# Antibody Fv variants against a DUF7662 domain-containing protein

The target was a DUF7662 domain-containing protein from Bacillales.

Target sequence: MIARGSKYDPLHKFLKSTDSNRLAMTFLEIEEVLRFSLPVSASKYMAWWDGASQHTQAYSWTNAGFKAKPILSEKKVEFVKYEAE

Starting Fv, numbered sequentially along each chain: VH: QVQLVQSGAEVKKPGASVKVSCKASGYTFTLHSIHWVRQAPGQGLEWVGWILPRSGLTFYAQKFRGRVTMTRDTSISTAYMELSRLRSDDTAVYYCARMDQEGGRLVSPLDPWGRGTLVTVSS VL: QAVLTQPPSVSGAPGQRVTISCTGSSSNIGGGYPVHWYQQLPGTAPKLLIYENNKRASGVPDRFSGSKSGTSASLAITGLQAEDEADYYCQSFDVSLNKDVFGGGTQLTVL

A model of the two together, with the target as the first chain:
């Protein structure tokens, strides 16, 4: 079993490598980056994508400086950089 | 049938650039990533990077960042890899391959592969 | 410096069994990432042989099989035939390097 949090690291590294302040990705594209299936919760619940610290997956985008804005009906997520810290 | 057809062999001088094409057919081009892998003469396989054709997003192996650019034209189902500032040790066969995600599998193999494009860099 | 380690060569007589090992680490095979195997006949592109550790690609005879245990994987070929003479590569994903990684390749010779 992949260690907690480490399996989402490919998304973190990808987002850290981009110069874009905003990018949209389909769930399929996110899964291609991660190399595993997102859990059912990711497609069902907006809350899966929030920045809450108890969501181990969330550090992959929050620590790269992004918020995740899911558009569940379109099976997409928009990643948007935080304003100035 | 799923196919990836690559452009023909290229001979280049050091310092030049090369752009290799990879035309896909037999599947929905925007639903699967295209990976680029190279093989120097007598050597093994070396991963270069990928492109997500729907969005155009790319990710490159660190060794190639700053010299490689991957693009695509979805209207003709074609991916491209351009490598700049060529050196003699860039001489290799460059393959494109689809990461096959049929059936919802995510850690998918590379299938199929193009036949490869030989790029020779010599002075 | 291949991330996945394979023997450089193996050999066998027709009809015999050979195995090809692929040794990785906790950041790839040992982390639960599947292993895929490719056959490369001389002068041709690699072709998918085994995917997801032990599943045969379409058209691959059942004398080819794969397995995975711990940080290692193995390709077995039984009933060895002259046409099996090729280079064989294992592949996985390395989460630490965030890239696809290949073994160094194994040259199979049929005696």
């Amino acid at each position: 079993m992949i260690a907690r949090g480490s399996k989402y690291d490919p998304l973190h590294k990808f987002l850290k490598s981009t110069d874009s302040n905003r990018l949209a990705m389909t769930f399929l594209e996110i899964e291609e980056v991660l190399r595993f299936s997102l859990p059912v919760s990711a497609s069902k619940y907006m809350a899966w994508w929030d920045g809450a610290s108890q969501h181990t997956q969330a550090y992959s985008w929050t620590n790269a400086g992004f918020k995740a804005k899911p558009i569940l009906s379109e099976k997409k997520v928009e990643f948007v950089k935080y304003e100035a810290e | 049938q799923v196919q990836l057809v690559q452009s023909g062999a290229e001979v280049k001088k050091p310092g030049a650039s090369v752009k290799v094409s990879c035309k896909a057919s037999g599947y929905t081009f925007t639903l699967h990533s295209i990976h680029w892998v190279r093989q120097a003469p007598g050597q093994g396989l070396e991963w270069v990077g990928w492109i997500l054709p729907r969005s155009g997003l790319t990710f490159y192996a660190q060794k190639f960042r700053g010299r490689v650019t991957m693009t695509r034209d979805t209207s003709i189902s074609t991916a491209y890899m351009e490598l700049s500032r060529l050196r003699s040790d860039d001489t290799a066969v460059y393959y494109c391959a689809r990461m096959d995600q049929e059936g919802g599998r995510l850690v998918s193999p590379l299938d199929p592969w193009g036949r490869g494009t030989l790029v020779t860099v010599s002075s | 410096q291949a991330v996945l380690t394979q023997p450089p060569s193996v050999s066998g007589a027709p009809g015999q069994r050979v195995t090809i090992s692929c040794t990785g680490s906790s950041s790839n095979i040992g982390g639960g990432y599947p292993v895929h195997w490719y056959q490369q006949l001389p002068g041709t592109a690699p072709k998918l042989l085994i995917y997801e550790n032990n599943k045969r690609a379409s058209g691959v005879p059942d004398r080819f099989s794969g397995s995975k245990s711990g940080t290692s994987a193995s390709l077995a070929i039984t009933g060895l035939q002259a046409e099996d003479e090729a280079d064989y590569y294992c592949q996985s994903f390395d989460v630490s390097l965030n890239k696809d990684v290949f073994g160094g390749g194994t040259q199979l010779t049929v005696l």

None of these binders was made or tested; their structures and binding effects are all predictions.

## Step 1: Heavy-chain L57I and L106Y

Heavy-chain L57I and L106Y together scored below the starting design. In CDR-H2, Ile57 kept leucine's contacts with the target's hydrophobic patch of Phe14, Leu23 and Met25. In CDR-H3, Tyr106 still lay against target Glu31, Phe36 and Ser37, adding a hydrogen bond to Glu31 and contact with Arg35. These contacts did not explain the decline, and the start remained the working design.

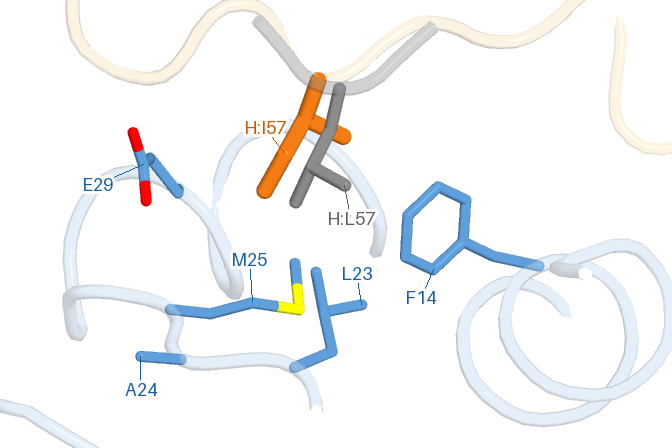
Heavy-chain L57I beside target Phe14, Leu23 and Met25, with the old side chain gray, the new one orange and target residues blue. Dashes in these pictures mark polar contacts in a single prediction; the text counts only contacts that most of the models share.

## Step 2: Heavy-chain L57D and light-chain G31I

Predicted binding was greatly reduced by heavy-chain L57D with light-chain G31I. The variant could not be placed reliably on the target. Burying a carboxylate against the hydrophobic patch would probably be costly, although the CDR-L1 replacement, where glycine had only grazed target Met1, may have contributed.

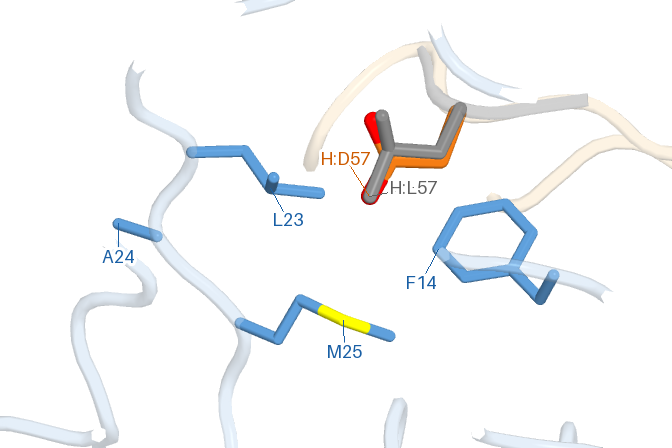
Heavy-chain L57D laid onto the earlier pose, near target Phe14, Leu23 and Met25.

## Step 3: Heavy-chain L57F

Heavy-chain L57F alone gave higher predicted affinity. The ring retained leucine's contacts with target Phe14, Leu23 and Met25 and also reached Glu29. A broader aromatic surface probably covered the patch better, outweighing the loss of a hydrogen bond from the heavy-chain Ser55 backbone to target Glu29. L57F entered the working design.

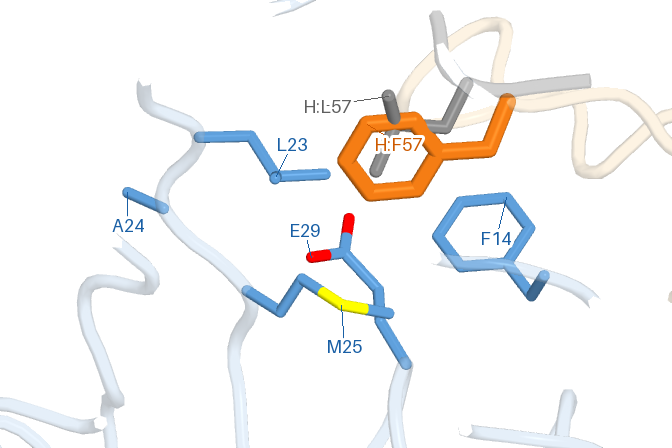
Heavy-chain L57F with target Phe14, Leu23, Met25 and Glu29.

## Step 4: Heavy-chain S55T and light-chain N98R

With heavy-chain S55T and light-chain N98R, the Fv scored far below the working design. No dependable pose emerged. Ser55 had brushed target Glu29, while Asn98 in CDR-L3 had nestled against target Pro10 and Lys13, hydrogen-bonding to the Pro10 backbone. Arginine may have been repelled by that lysine, or threonine may have crowded CDR-H2.

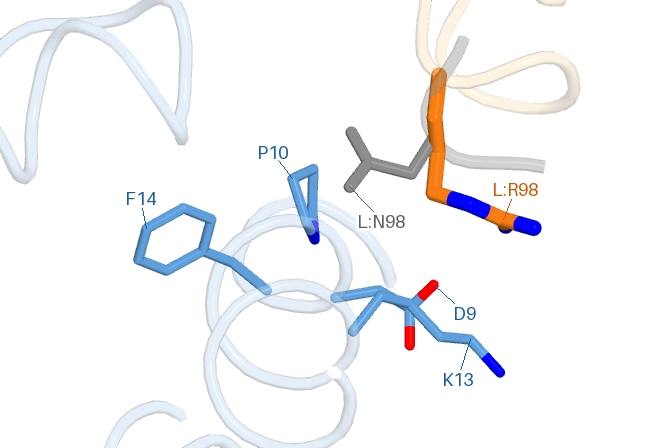
Light-chain N98R near target Asp9, Pro10, Lys13 and Phe14.

## Step 5: Heavy-chain F57M

Predicted affinity was much lower with heavy-chain F57M. Methionine still met target Phe14, Leu23 and Met25 but no longer reached Glu29, and heavy-chain Phe59 lost contact with target Lys13. Hydrophobicity alone was apparently insufficient: a flexible chain probably fitted the patch less well than a rigid ring.

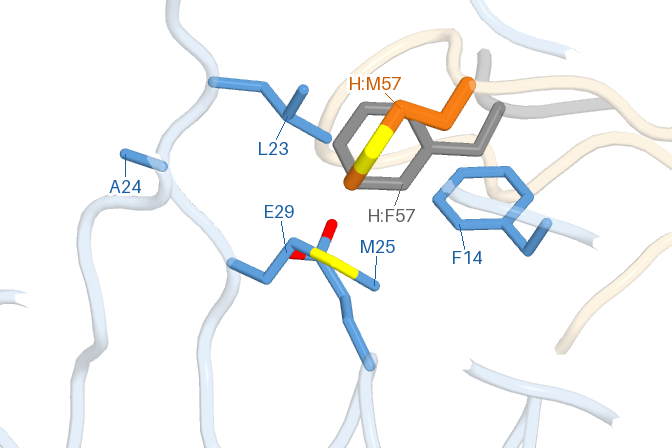
Heavy-chain F57M beside target Phe14, Leu23, Met25 and Glu29.

## Step 6: Heavy-chain L106I

Heavy-chain L106I left predicted binding essentially unchanged. In the working design, leucine rested on target Phe36; isoleucine instead met Glu31, Glu32 and Arg35. The isomers seemed to trade comparable contacts, and leucine stayed.

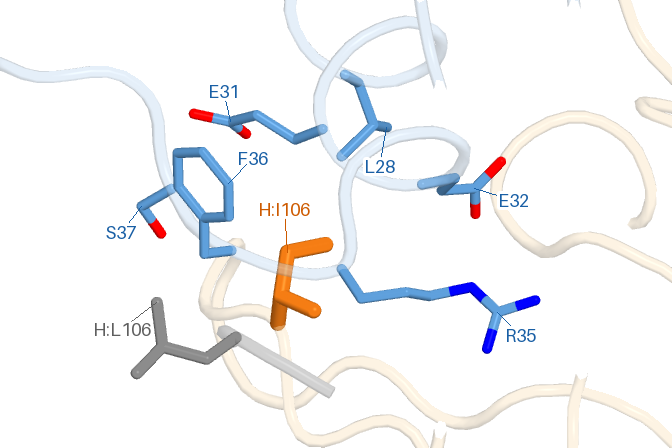
Heavy-chain L106I near target Glu31, Glu32, Arg35 and Phe36, with the old binder laid onto the new pose.

## Step 7: Heavy-chain V107L and light-chain F93R

Combining heavy-chain V107L with light-chain F93R sharply reduced predicted binding. Both original residues had leaned against target Arg35, and Phe93 also against Pro10. The new pose was too uncertain to read. Putting a positive charge beside Arg35 was a plausible cause, but its effect could not be separated from that of the larger leucine.

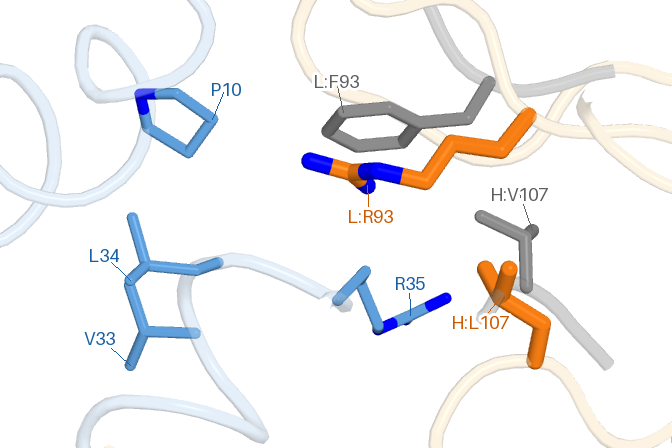
Light-chain F93R and heavy-chain V107L around target Pro10 and Arg35.

## Step 8: Heavy-chain M99F and Q101R

The heavy-chain pair M99F and Q101R scored about level with the working design. Phe99 kept methionine's contact with target Arg35 and added Glu32. Arg101 touched target Glu32 as glutamine had, while gaining a salt bridge to Glu31 and a hydrogen bond to the Leu28 backbone. Changes elsewhere, including heavy-chain Arg54 approaching target Lys76, may have offset those gains. The pair was not adopted.

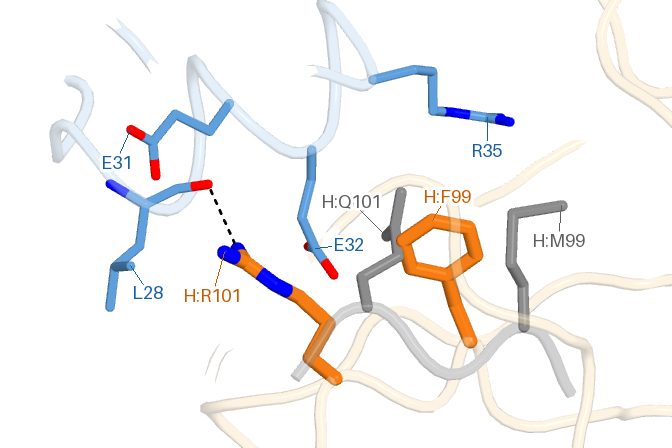
Heavy-chain Q101R and M99F with target Leu28, Glu31, Glu32 and Arg35.

## Step 9: Heavy-chain F57Y and light-chain N98K

Heavy-chain F57Y with light-chain N98K gave far lower predicted affinity. With no trustworthy pose, the cause stayed uncertain. Tyrosine would bring a hydroxyl to the hydrophobic patch that phenylalanine had covered, and lysine would replace a neutral amide with a positive charge beside target Lys13.

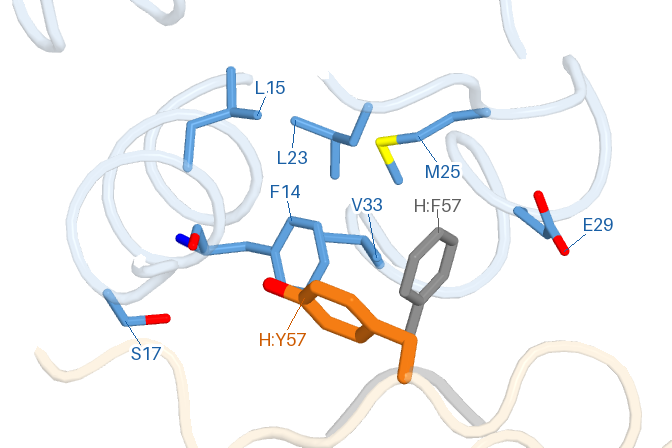
Heavy-chain F57Y laid onto the earlier pose, among target Phe14, Leu23, Met25 and Val33.

## Step 10: Light-chain V95L and S96D

Predicted binding was about the same after light-chain V95L and S96D. Leu95 kept valine's contact with target Pro10 and extended to Lys7. Asp96 preserved serine's backbone hydrogen bond to target Lys13 and added a salt bridge to Arg4. These additions may have been too exposed to solvent to help, and neither replacement was kept.

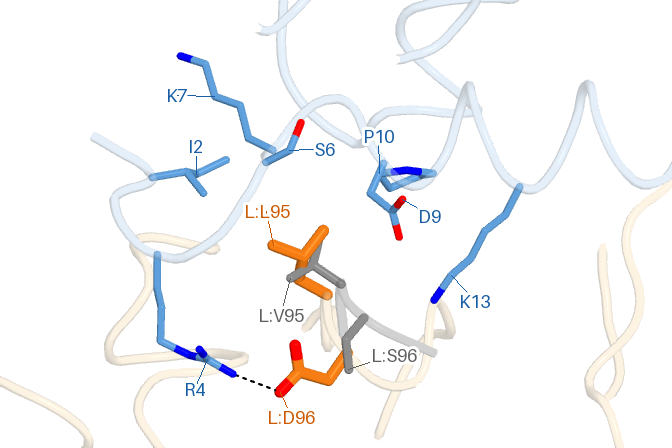
Light-chain V95L and S96D near target Arg4, Lys7, Pro10 and Lys13.

## Step 11: Heavy-chain D100A and P109S

Heavy-chain D100A and P109S improved predicted binding. Neither CDR-H3 position held a steady target contact before or after, so the effect was probably indirect, perhaps through loop shape or removal of a negative charge near an acidic helix. Elsewhere, heavy-chain Ser33 gained hydrogen bonds to target Glu32, and heavy-chain Arg54 bonded to the target Ala24 backbone. Both replacements were carried forward.

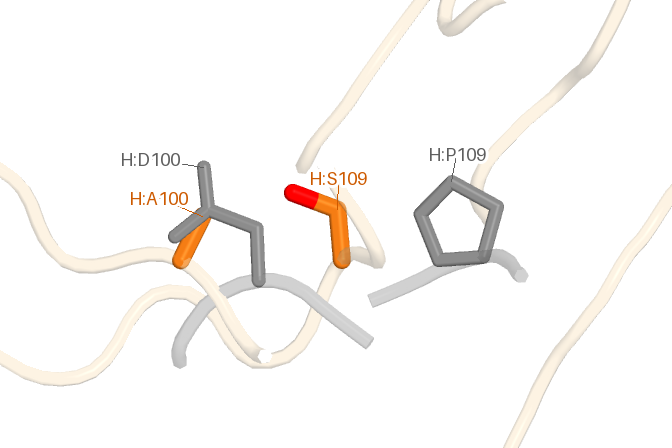
Heavy-chain D100A and P109S, with no target residue close enough to draw.

## Step 12: Heavy-chain S33R and M99Y

Heavy-chain S33R and M99Y lowered predicted affinity. Ser33 in CDR-H1 had hydrogen-bonded to target Glu32 through both backbone and side chain. Arginine bonded to the Glu32 backbone instead and lay against target Arg35, where repulsion seemed likely. Tyr99 exchanged methionine's packing against Arg35 for a hydrogen bond, which may also have been a poor trade.

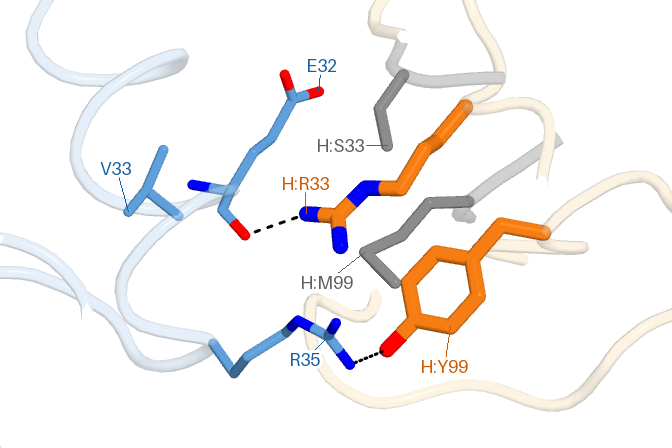
Heavy-chain S33R and M99Y beside target Glu32, Val33 and Arg35.

## Step 13: Light-chain S26Y

Light-chain S26Y made no appreciable difference to predicted affinity. Neither serine nor tyrosine engaged the target steadily from this CDR-L1 position, and serine was retained.

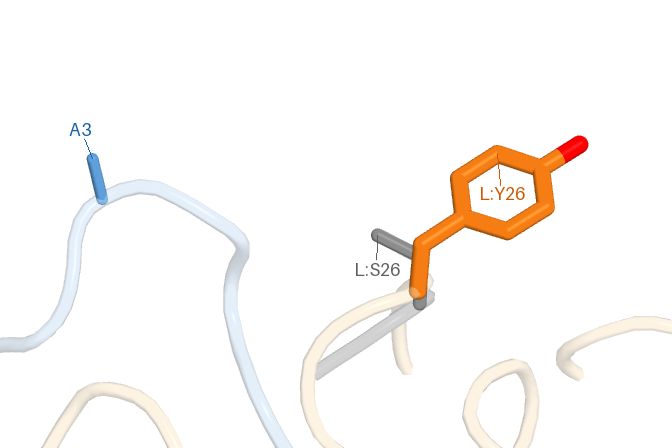
Light-chain S26Y with target Ala3.

## Step 14: Heavy-chain Q101R and S108T

Heavy-chain Q101R, now paired with S108T, scored above the working design. Gln101 had simply rested against target Leu28. Arginine kept that contact, hydrogen-bonded to the Leu28 backbone and formed salt bridges with Glu31 and Glu32, a good match for this acidic helix face. Thr108 reached target Arg35, whereas serine had made no steady contact. Either could have supplied the gain, and both joined the working design.

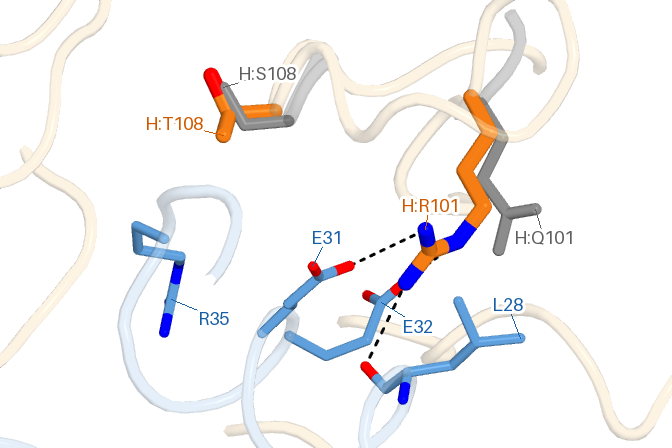
Heavy-chain Q101R and S108T with target Leu28, Glu31, Glu32 and Arg35.

## Step 15: Heavy-chain S55T and light-chain F93L

Predicted binding was strongly reduced with heavy-chain S55T and light-chain F93L. Ser55 had been hydrogen-bonded to target Glu29 through backbone and hydroxyl, but threonine only skimmed Ala24 and Glu29. Leu93 still met target Arg35 yet lost the ring's contact with Pro10. Both conservative replacements thus removed interactions, and either loss may have mattered.

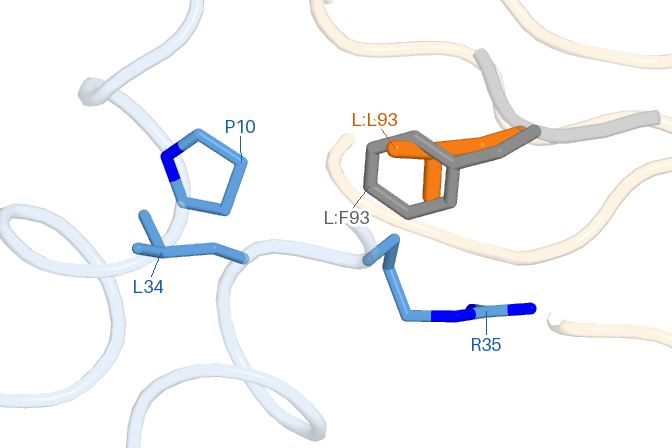
Light-chain F93L near target Pro10, Leu34 and Arg35.

## Step 16: Light-chain N98S

With light-chain N98S, predicted affinity was effectively unchanged. Serine touched target Pro10 and Lys13 as asparagine had, suggesting that a small neutral residue sufficed. Asparagine stayed in the working design.

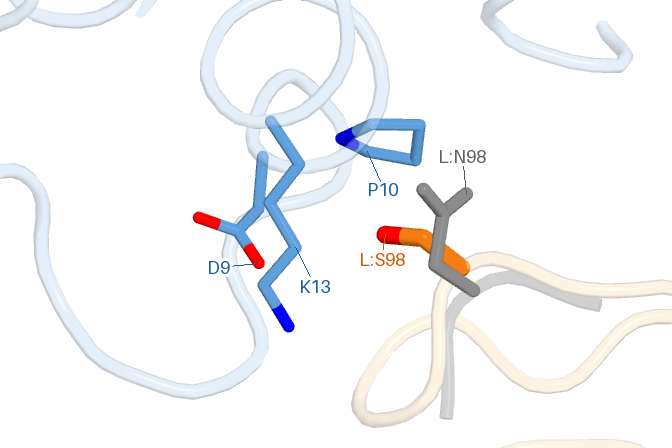
Light-chain N98S beside target Asp9, Pro10 and Lys13.

## Step 17: Heavy-chain S33T and L106M

The variant carrying heavy-chain S33T and L106M scored below the working design. Thr33 reproduced serine's interactions with target Glu32. Met106 kept leucine's contacts with target Glu31, Glu32, Arg35 and Phe36, and its backbone gained a hydrogen bond to Ser37. The contacts left the decline unexplained.

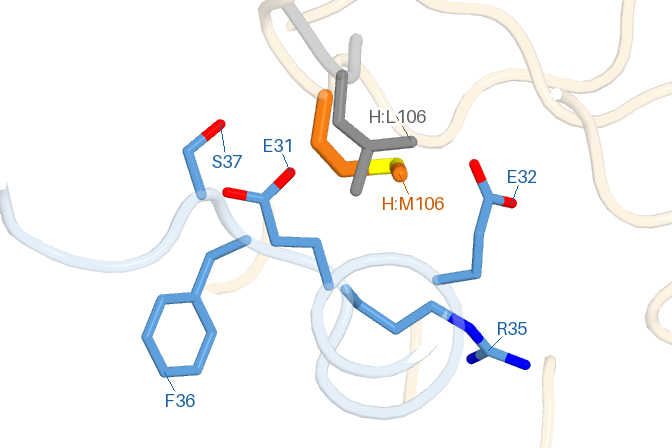
Heavy-chain L106M with target Glu31, Glu32, Arg35, Phe36 and Ser37.

## The design with heavy-chain L57F, D100A, Q101R, S108T and P109S

The working design from step 14 was the best overall. It scored far above the start, and its interface was confidently predicted.

Final sequence: VH: QVQLVQSGAEVKKPGASVKVSCKASGYTFTLHSIHWVRQAPGQGLEWVGWILPRSGFTFYAQKFRGRVTMTRDTSISTAYMELSRLRSDDTAVYYCARMAREGGRLVTSLDPWGRGTLVTVSS VL: QAVLTQPPSVSGAPGQRVTISCTGSSSNIGGGYPVHWYQQLPGTAPKLLIYENNKRASGVPDRFSGSKSGTSASLAITGLQAEDEADYYCQSFDVSLNKDVFGGGTQLTVL

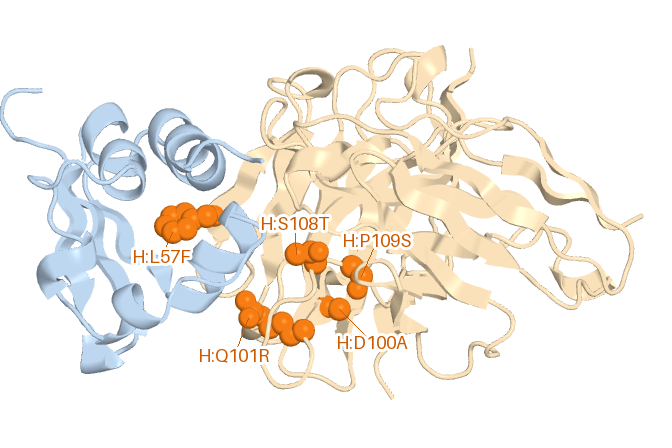
The whole final complex, with the target pale blue, the binder pale orange and side chains that differ from the start as orange spheres.

## What the predictions favored

At the target's Phe14, Leu23 and Met25 patch, the predictions favored phenylalanine at heavy-chain position 57 over leucine and especially methionine, with heavy-chain Trp50 and Phe59 also covering Phe14. Isoleucine, aspartate and tyrosine at position 57 appeared only in pairs that scored lower.

The target's acidic helix was best met by hydrogen-bond donors and positive charge: heavy-chain Arg54 and Ser55 at Glu29, heavy-chain Ser33 at Glu32, and heavy-chain Arg101 across Glu31 and Glu32. Arg101 was favored together with heavy-chain Thr108, in a loop already carrying Ala100 and Ser109.

Target Arg35 was surrounded by heavy-chain Met99, Leu106 and Thr108 and light-chain Phe93, with light-chain Asp100 supplying the countercharge. Near target Pro10, the best-scoring designs kept the light-chain Phe93 ring and a small neutral residue at light-chain position 98.

The predictions argued against positive charge beside target Arg35 or Lys13, and against threonine at heavy-chain position 55, although all of that evidence came from paired replacements. Extra contacts toward the target's N-terminus brought no predicted benefit.